# Design review: a nanobody against a Morganellaceae toxin-fold protein

The target was the restriction endonuclease fold toxin 5 domain-containing protein from Morganellaceae.

Target sequence, possibly a single domain: MDTNFDGWKPAQCLFLEAKAKYDQFFKDGEPNDFYKNIKLKGKRSGYDSMINQARRQNLVCETLDNIPKSHWHFLEPISYEYFLTAFSMFPNITVFNTKL

Starting nanobody, numbered sequentially along the chain: EVQLVESGGGLVQPGGSLRLSCAASGFTISNSLMAWFRQAPGKEREGVSGIEVGDGNTYYADSVKGRFTISSDNAKNTVYLQMNSLRPEDTAVYYCARYEIDPYTGDILFGIDYWGKGTLVTVSS

Nothing was measured in the laboratory; all structures and binding outcomes were computed predictions.

## Step 1: Position 101

The first swap was isoleucine 101 to serine, in the binder's CDR3, where the isoleucine rested against target Leu40. The variant was expected to be a much weaker binder than its parent, the best design so far. It could not be placed reliably on the target, perhaps because small, polar serine offered Leu40 too little hydrophobic surface.

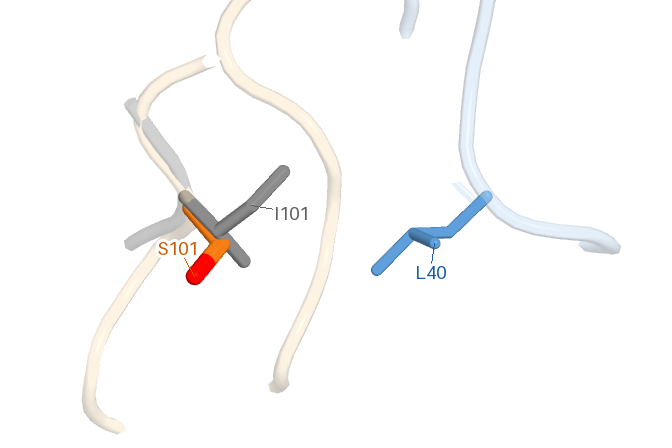
Isoleucine 101 to serine beside target Leu40, with the old side chain gray, the new one orange and the target blue. Throughout, dashed lines are the polar contacts of just the one model drawn; the text counts only contacts that most of the models share.

## Step 2: Positions 99 and 101

Tyrosine 99 to leucine was paired with isoleucine 101 to leucine in CDR3. Tyr99 had hydrogen-bonded to the backbone of target Phe34 and touched Ile38, while Ile101 met target Leu40. The pair was expected to reduce affinity and was dropped.

The binder shifted: Leu99 met target Phe25, Leu101 only grazed target Leu40, and Thr105 lost its backbone hydrogen bond to target Lys43. New contacts, including a salt bridge from binder Glu52 to target Lys41, apparently did not compensate.

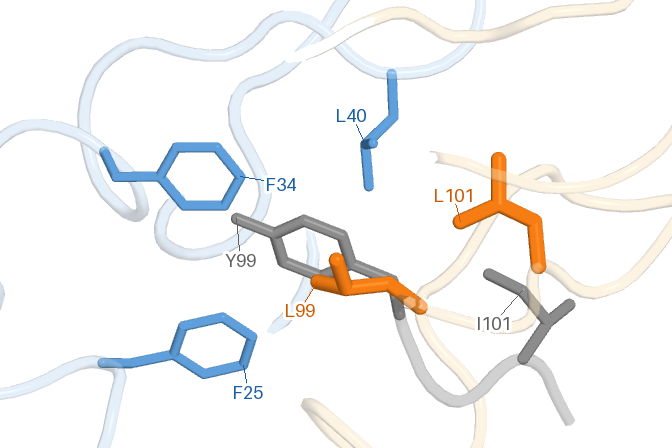
Tyrosine 99 to leucine and isoleucine 101 to leucine, with target Phe25, Phe34 and Leu40.

## Step 3: Position 108

Isoleucine 108 to tyrosine altered a CDR3 residue that lay against target Ser45 and Gly46 and hydrogen-bonded through its backbone to target Arg44 and Ser49. This was predicted to be strongly deleterious. No credible complex emerged, suggesting that the ring was too bulky for a place where the backbones ran so close.

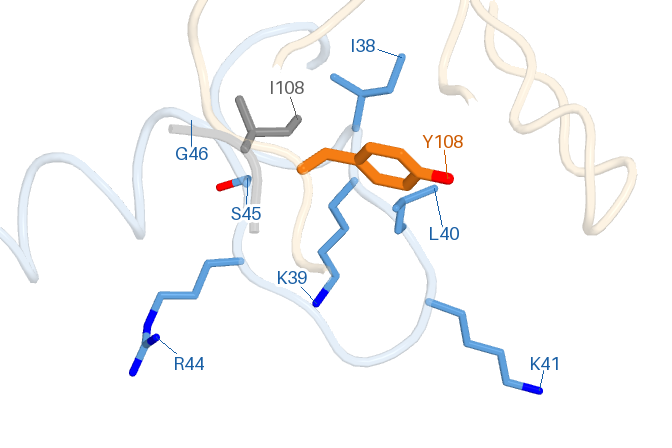
Isoleucine 108 to tyrosine, near target Leu40, Arg44, Ser45 and Gly46.

## Step 4: Position 52

In CDR2, glutamate 52 to aspartate shortened a side chain that touched target Leu40 and hydrogen-bonded to the backbone of target Lys41. The swap was expected to enhance affinity, and the variant became the parent. Asp52 kept the Leu40 contact without the hydrogen bond. A shorter polar group may have fitted better, though the contacts alone did not explain the gain.

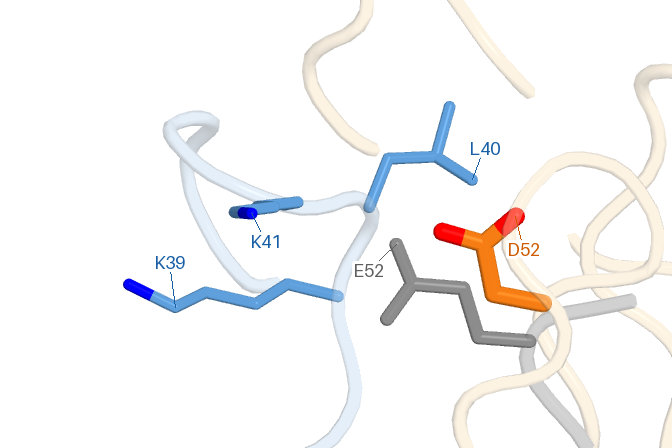
Glutamate 52 to aspartate, with target Lys39, Leu40 and Lys41.

## Step 5: Positions 107 and 112

This step combined aspartate 107 to asparagine with isoleucine 112 to leucine in CDR3. Asp107 held target Arg44 through a salt bridge, close packing and a hydrogen bond to its backbone; Ile112 brushed target Phe25. A much weaker binder was expected. No dependable binding mode was found. Removing the charge was a plausible cause, but the swaps were not separated.

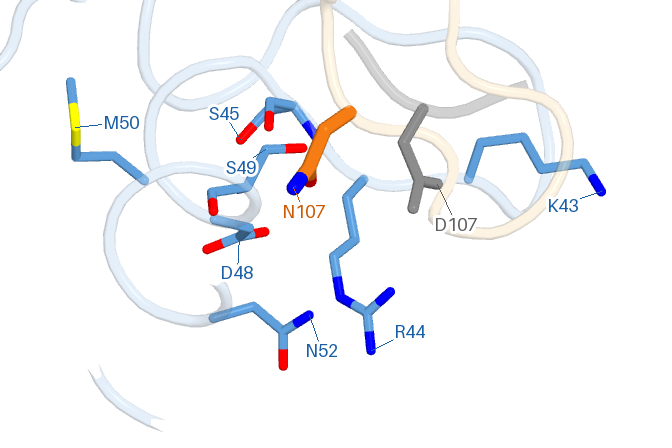
Aspartate 107 to asparagine, near target Lys43, Arg44 and Ser49.

## Step 6: Positions 33, 99 and 106

The swaps were leucine 33 to glutamine in CDR1, with tyrosine 99 to arginine and glycine 106 to proline in CDR3. On the target, Leu33 contacted Ile38 and Lys39, Tyr99 engaged Phe34 and Ile38, and Gly106 skimmed Leu40 and Lys43. Together they were expected to reduce affinity sharply. The binder's placement became uncertain, possibly because polar groups replaced the cover over target Ile38 or proline distorted the loop.

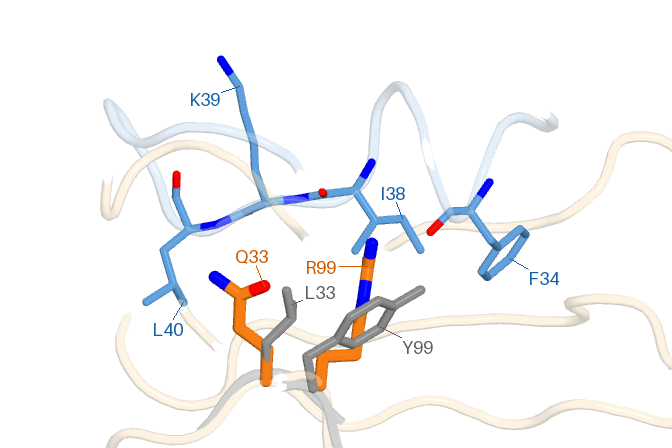
Tyrosine 99 to arginine and leucine 33 to glutamine, with target Phe34, Ile38, Lys39 and Leu40.

## Step 7: Positions 59, 99 and 108

Tyrosine 59 to serine accompanied tyrosine 99 to aspartate and isoleucine 108 to arginine. Tyr59, in CDR2, hydrogen-bonded to the backbone of target Lys39; both tyrosines touched target Ile38, and Ile108 ran along target Arg44 to Gly46. The combination was predicted to be highly deleterious. It gave no trustworthy complex, and either losing the rings or adding arginine beside a basic loop could have contributed.

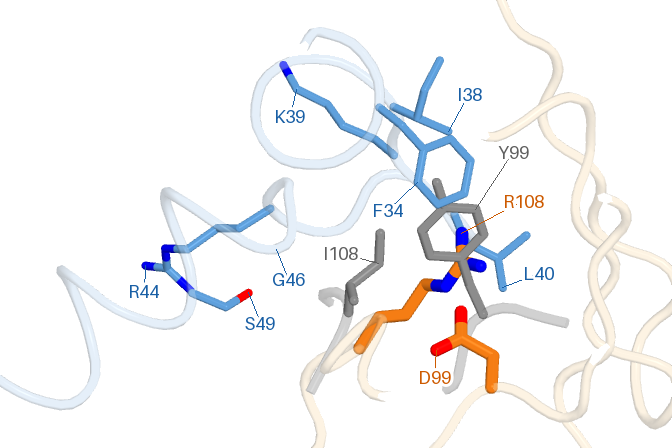
Isoleucine 108 to arginine and tyrosine 99 to aspartate, near target Phe34, Ile38 and Arg44.

## Step 8: Positions 106 and 108

Glycine 106 to valine came with isoleucine 108 to glutamate. The glycine lightly touched target Leu40 and Lys43, and the isoleucine leaned on target Ser45 and Gly46. This variant was expected to be a far weaker binder. Its position was unresolved; valine may have strained the loop, or glutamate may have put charge in a snug site.

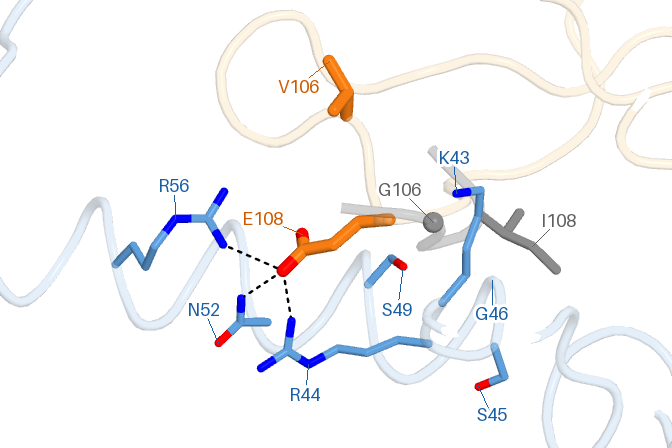
Isoleucine 108 to glutamate and glycine 106 to valine, near target Lys43, Arg44, Ser45 and Gly46.

## Step 9: Position 107

Aspartate 107 to glycine replaced the salt-bridge partner of target Arg44. Alone, it was expected to reduce affinity greatly. No convincing complex formed, consistent with a need for the carboxylate, as step 5 had suggested, although glycine could also have loosened the loop.

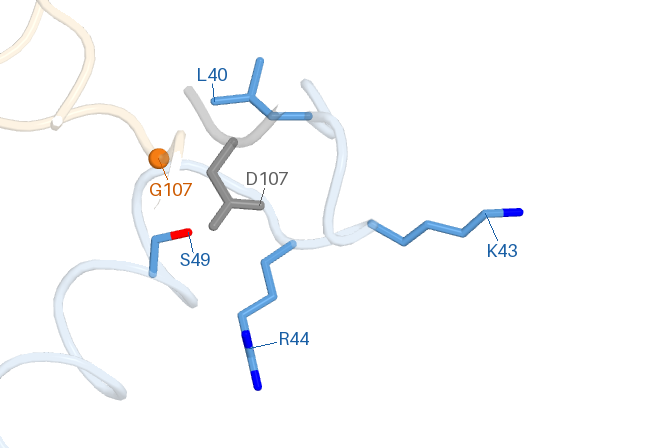
Aspartate 107 to glycine, with target Leu40, Lys43, Arg44 and Ser49.

## Step 10: Position 52

Aspartate 52 to valine changed a CDR2 contact with target Leu40. The swap was predicted to be severely deleterious. The binder found no reliable seat, perhaps because a branched, nonpolar residue suited the flanking target lysines poorly.

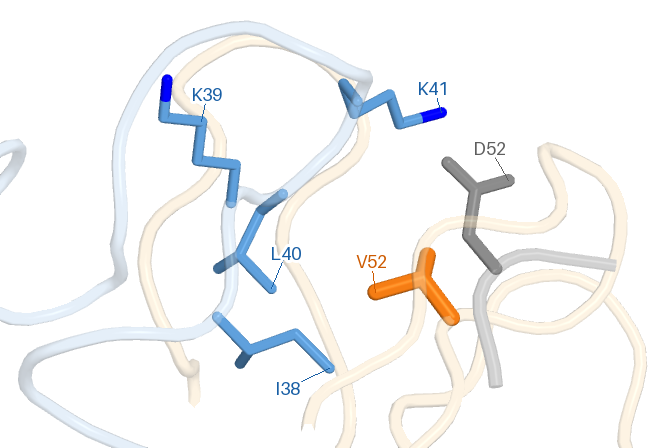
Aspartate 52 to valine, with target Ile38, Lys39, Leu40 and Lys41.

## Step 11: Positions 52, 57 and 113

Aspartate 52 to glutamate was joined by asparagine 57 to aspartate in CDR2 and aspartate 113 to glutamate in CDR3. Only Asp52 had a steady target contact, with Leu40. The result was expected to be a much weaker binder. It lacked a dependable bound structure. Undoing step 4 probably played a part, but the contacts did not account for so large a loss.

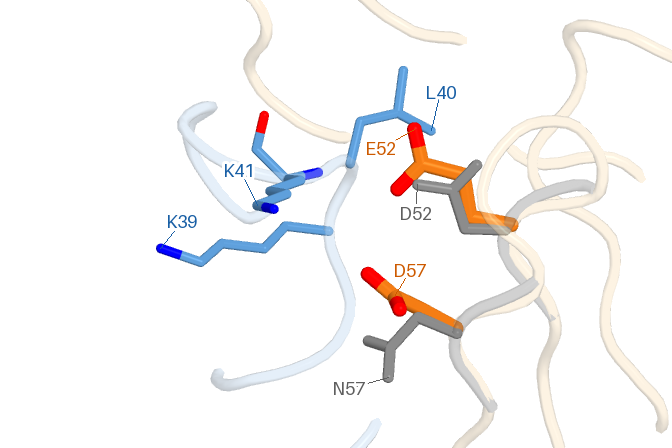
Aspartate 52 to glutamate and asparagine 57 to aspartate, with target Lys39, Leu40 and Lys41.

## Step 12: Position 59

Tyrosine 59 to phenylalanine took the hydroxyl from a residue that touched target Ile38 and hydrogen-bonded to the backbone of target Lys39. This was expected to reduce affinity substantially. Phe59 still met Ile38, but the hydrogen bond vanished, as did a contact between binder framework Phe37 and target Phe34. The hydroxyl may have helped orient this parent.

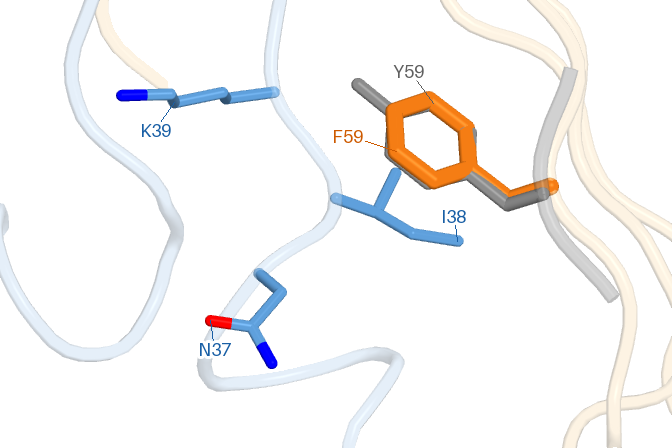
Tyrosine 59 to phenylalanine, with target Asn37, Ile38 and Lys39.

## Step 13: Position 59

Tyrosine 59 to arginine altered the same contact with target Ile38 and Lys39. It was predicted to be strongly deleterious. No clear binding mode remained; arginine presumably replaced the ring poorly and brought positive charge toward a lysine-rich loop.

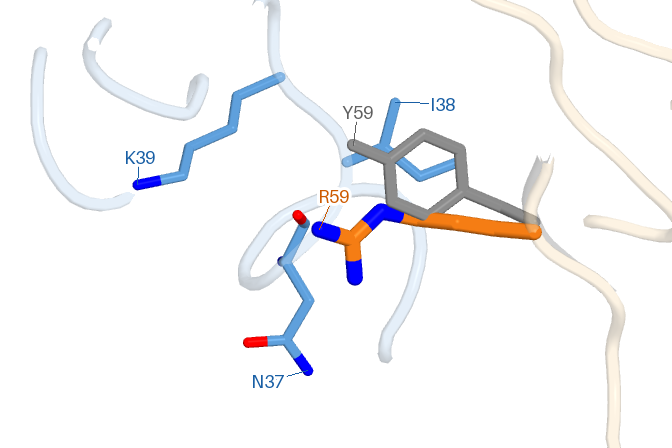
Tyrosine 59 to arginine, with target Asn37, Ile38 and Lys39.

## Step 14: Positions 54 and 110

Glycine 54 to serine in CDR2 was paired with phenylalanine 110 to histidine in CDR3. Gly54 had no lasting target contact, while the Phe110 backbone hydrogen-bonded to target Tyr22. The pair was predicted to be beneficial and was carried forward. His110 kept that bond and Ser54 gained no steady partner, so the contacts neither explained the improvement nor showed which swap produced it.

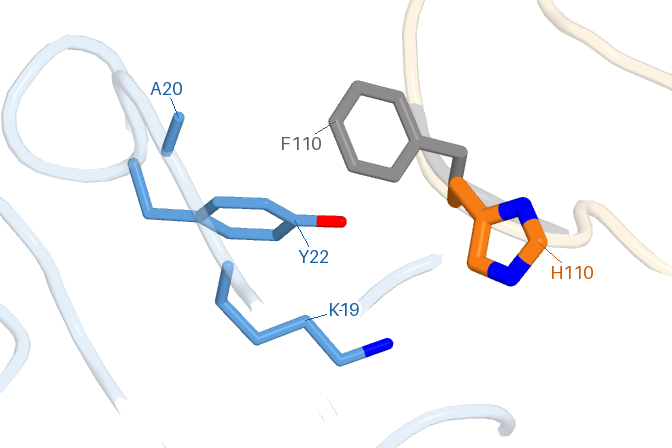
Phenylalanine 110 to histidine, with target Lys19, Ala20 and Tyr22.

## Step 15: Position 33

Leucine 33 to proline changed the CDR1 residue lying against target Ile38 and Lys39. A far weaker binder than the new parent was expected. It could not be positioned with confidence, possibly because proline both shortened the hydrophobic reach and constrained the backbone.

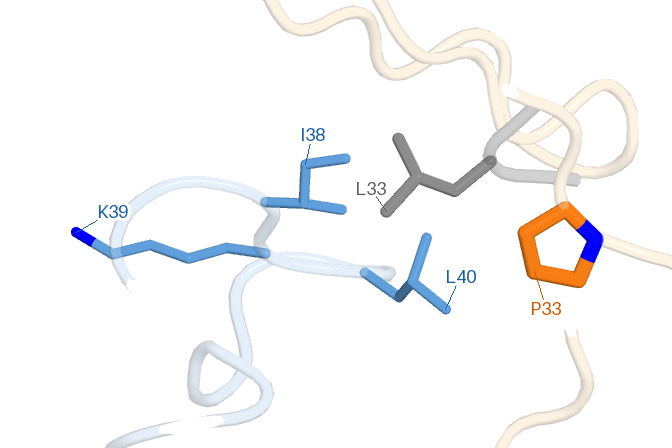
Leucine 33 to proline, with target Ile38, Lys39 and Leu40.

## Step 16: Positions 52, 59 and 107

This step made three swaps: aspartate 52 to glutamate, tyrosine 59 to arginine and aspartate 107 to glutamate. On the target, the first had touched Leu40, the second Ile38 and Lys39, and the third Arg44. The set was expected to reduce affinity steeply. No reliable complex emerged, but Arg59 alone had done the same, so little could be inferred about Glu107.

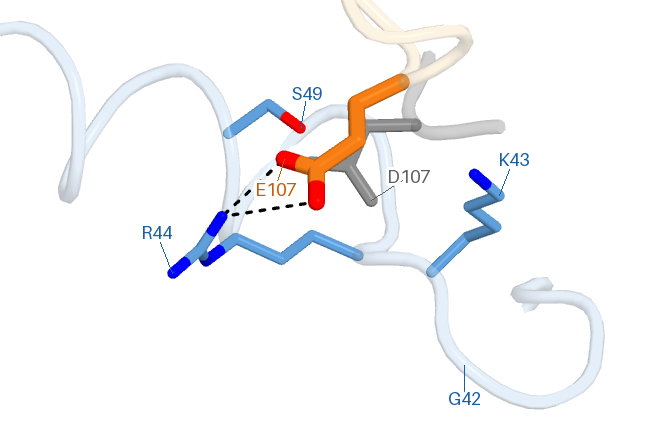
Aspartate 107 to glutamate, with target Gly42, Lys43, Arg44 and Ser49.

## Step 17: Positions 50, 108 and 111

Glycine 50 to serine in CDR2 accompanied isoleucine 108 to leucine and glycine 111 to glutamine in CDR3. Gly50 grazed target Phe34 and Ile38, Ile108 engaged target Arg44 to Gly46 and Ser49, and Gly111 brushed target Phe25. The variant was expected to be a weaker binder and was set aside.

Leu108 kept its backbone bonds but traded target Gly46 for Ile38, which Ser50 also contacted; Gln111 had no steady partner. Binder Tyr59 now met target Asp33 and Phe34, and both Tyr59 and Tyr99 lost their hydrogen bonds to the target backbone. Crowding around Ile38 may have displaced them.

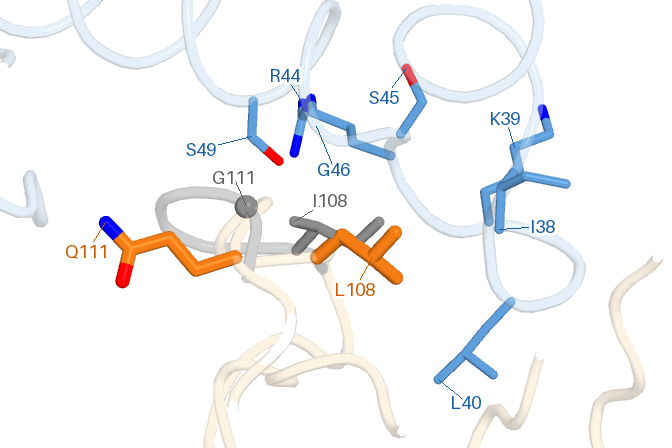
Isoleucine 108 to leucine and glycine 111 to glutamine, with target Ile38, Arg44, Ser45 and Ser49.

## Step 18: Position 113

Aspartate 113 to glycine changed a CDR3 residue with no persistent target contact. It was predicted to be deleterious, and the parent stayed. Gly113 made no steady contact either, leaving the loss unexplained by the interface.

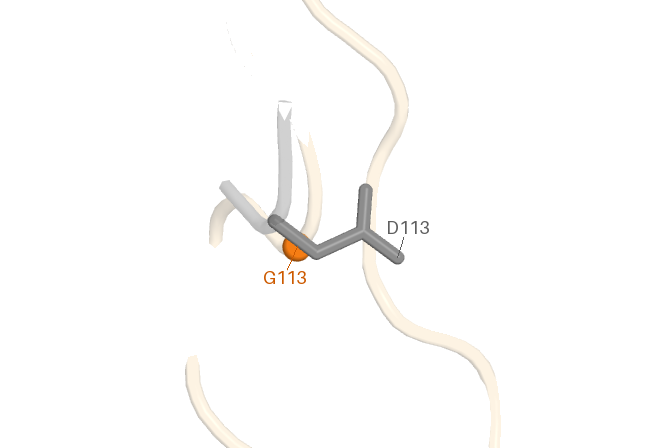
Aspartate 113 to glycine, with no target residue close enough to draw.

## Step 19: Positions 52, 101 and 113

Aspartate 52 to asparagine was combined with isoleucine 101 to valine and aspartate 113 to glycine. Asp52 and Ile101 both rested on target Leu40, while Asp113 had no steady partner. The variant was expected to be a stronger binder and became the parent.

Asn52 only skimmed target Lys39 to Lys41, and Val101 just reached Leu40. Binder framework residues Phe37 and Arg45 gained a contact and a hydrogen bond, respectively, with target Gln24. Binder Tyr59 met target Asn37 but lost its Lys39 bond, so that bond was not indispensable. A lighter touch at Leu40 may have let the framework engage. Since Gly113 alone was unfavorable, the gain probably required one or both of the other swaps.

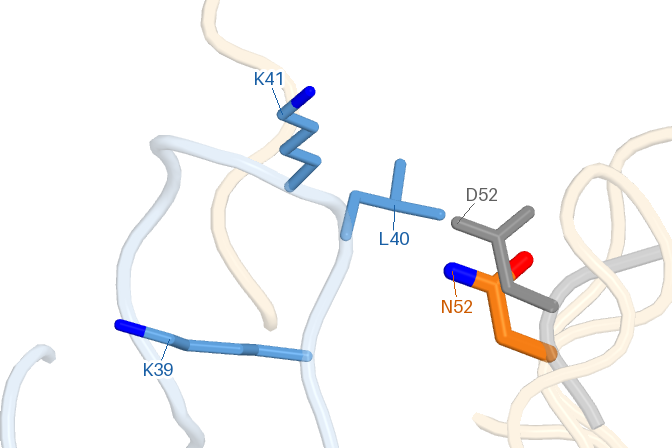
Aspartate 52 to asparagine, with target Lys39, Leu40 and Lys41.

## The resulting design and what the predictions favored

The best design came from step 19 and differed from the start by Asn52, Ser54, Val101, His110 and Gly113. It was expected to be a much stronger binder than the starting nanobody, with moderate confidence in its modelled interface.

Final sequence: EVQLVESGGGLVQPGGSLRLSCAASGFTISNSLMAWFRQAPGKEREGVSGINVSDGNTYYADSVKGRFTISSDNAKNTVYLQMNSLRPEDTAVYYCARYEVDPYTGDILHGIGYWGKGTLVTVSS

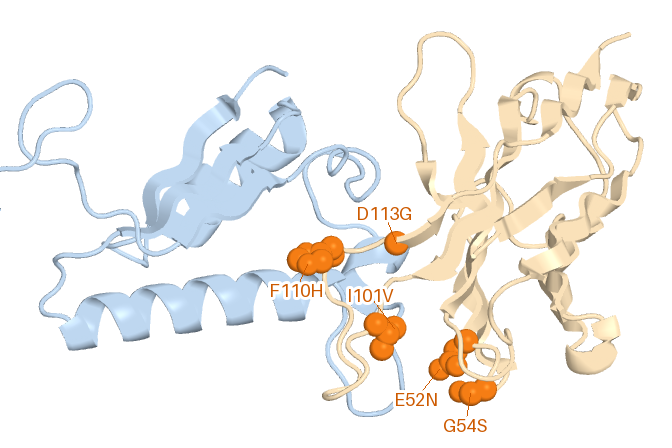
The whole final complex, with the target pale blue, the binder pale orange and side chains that differ from the start as orange spheres.

The predictions favored hydrophobic and aromatic cover around target Ile38 from binder Leu33, Tyr59 and Tyr99. Position 59 preferred tyrosine even over phenylalanine; the evidence for Tyr99 came only from combined swaps. They also favored a CDR3 running closely along target Lys43 to Ser49, with backbone bonds from Thr105 and Ile108 and an acidic Asp107 facing target Arg44. Binder His110 kept a backbone bond to target Tyr22, while framework Phe37, Arg45 and Trp115 gathered around target Gln24.

Near target Leu40, the preferred binder residues were short and polar at 52 and beta-branched and hydrophobic at 101. The predictions argued against proline at 33, valine at 52, arginine at 59, serine at 101, tyrosine at 108 and loss of the acid at 107. Less directly, through combined swaps, they also disfavored charge at 99 or 108 and replacing Gly106.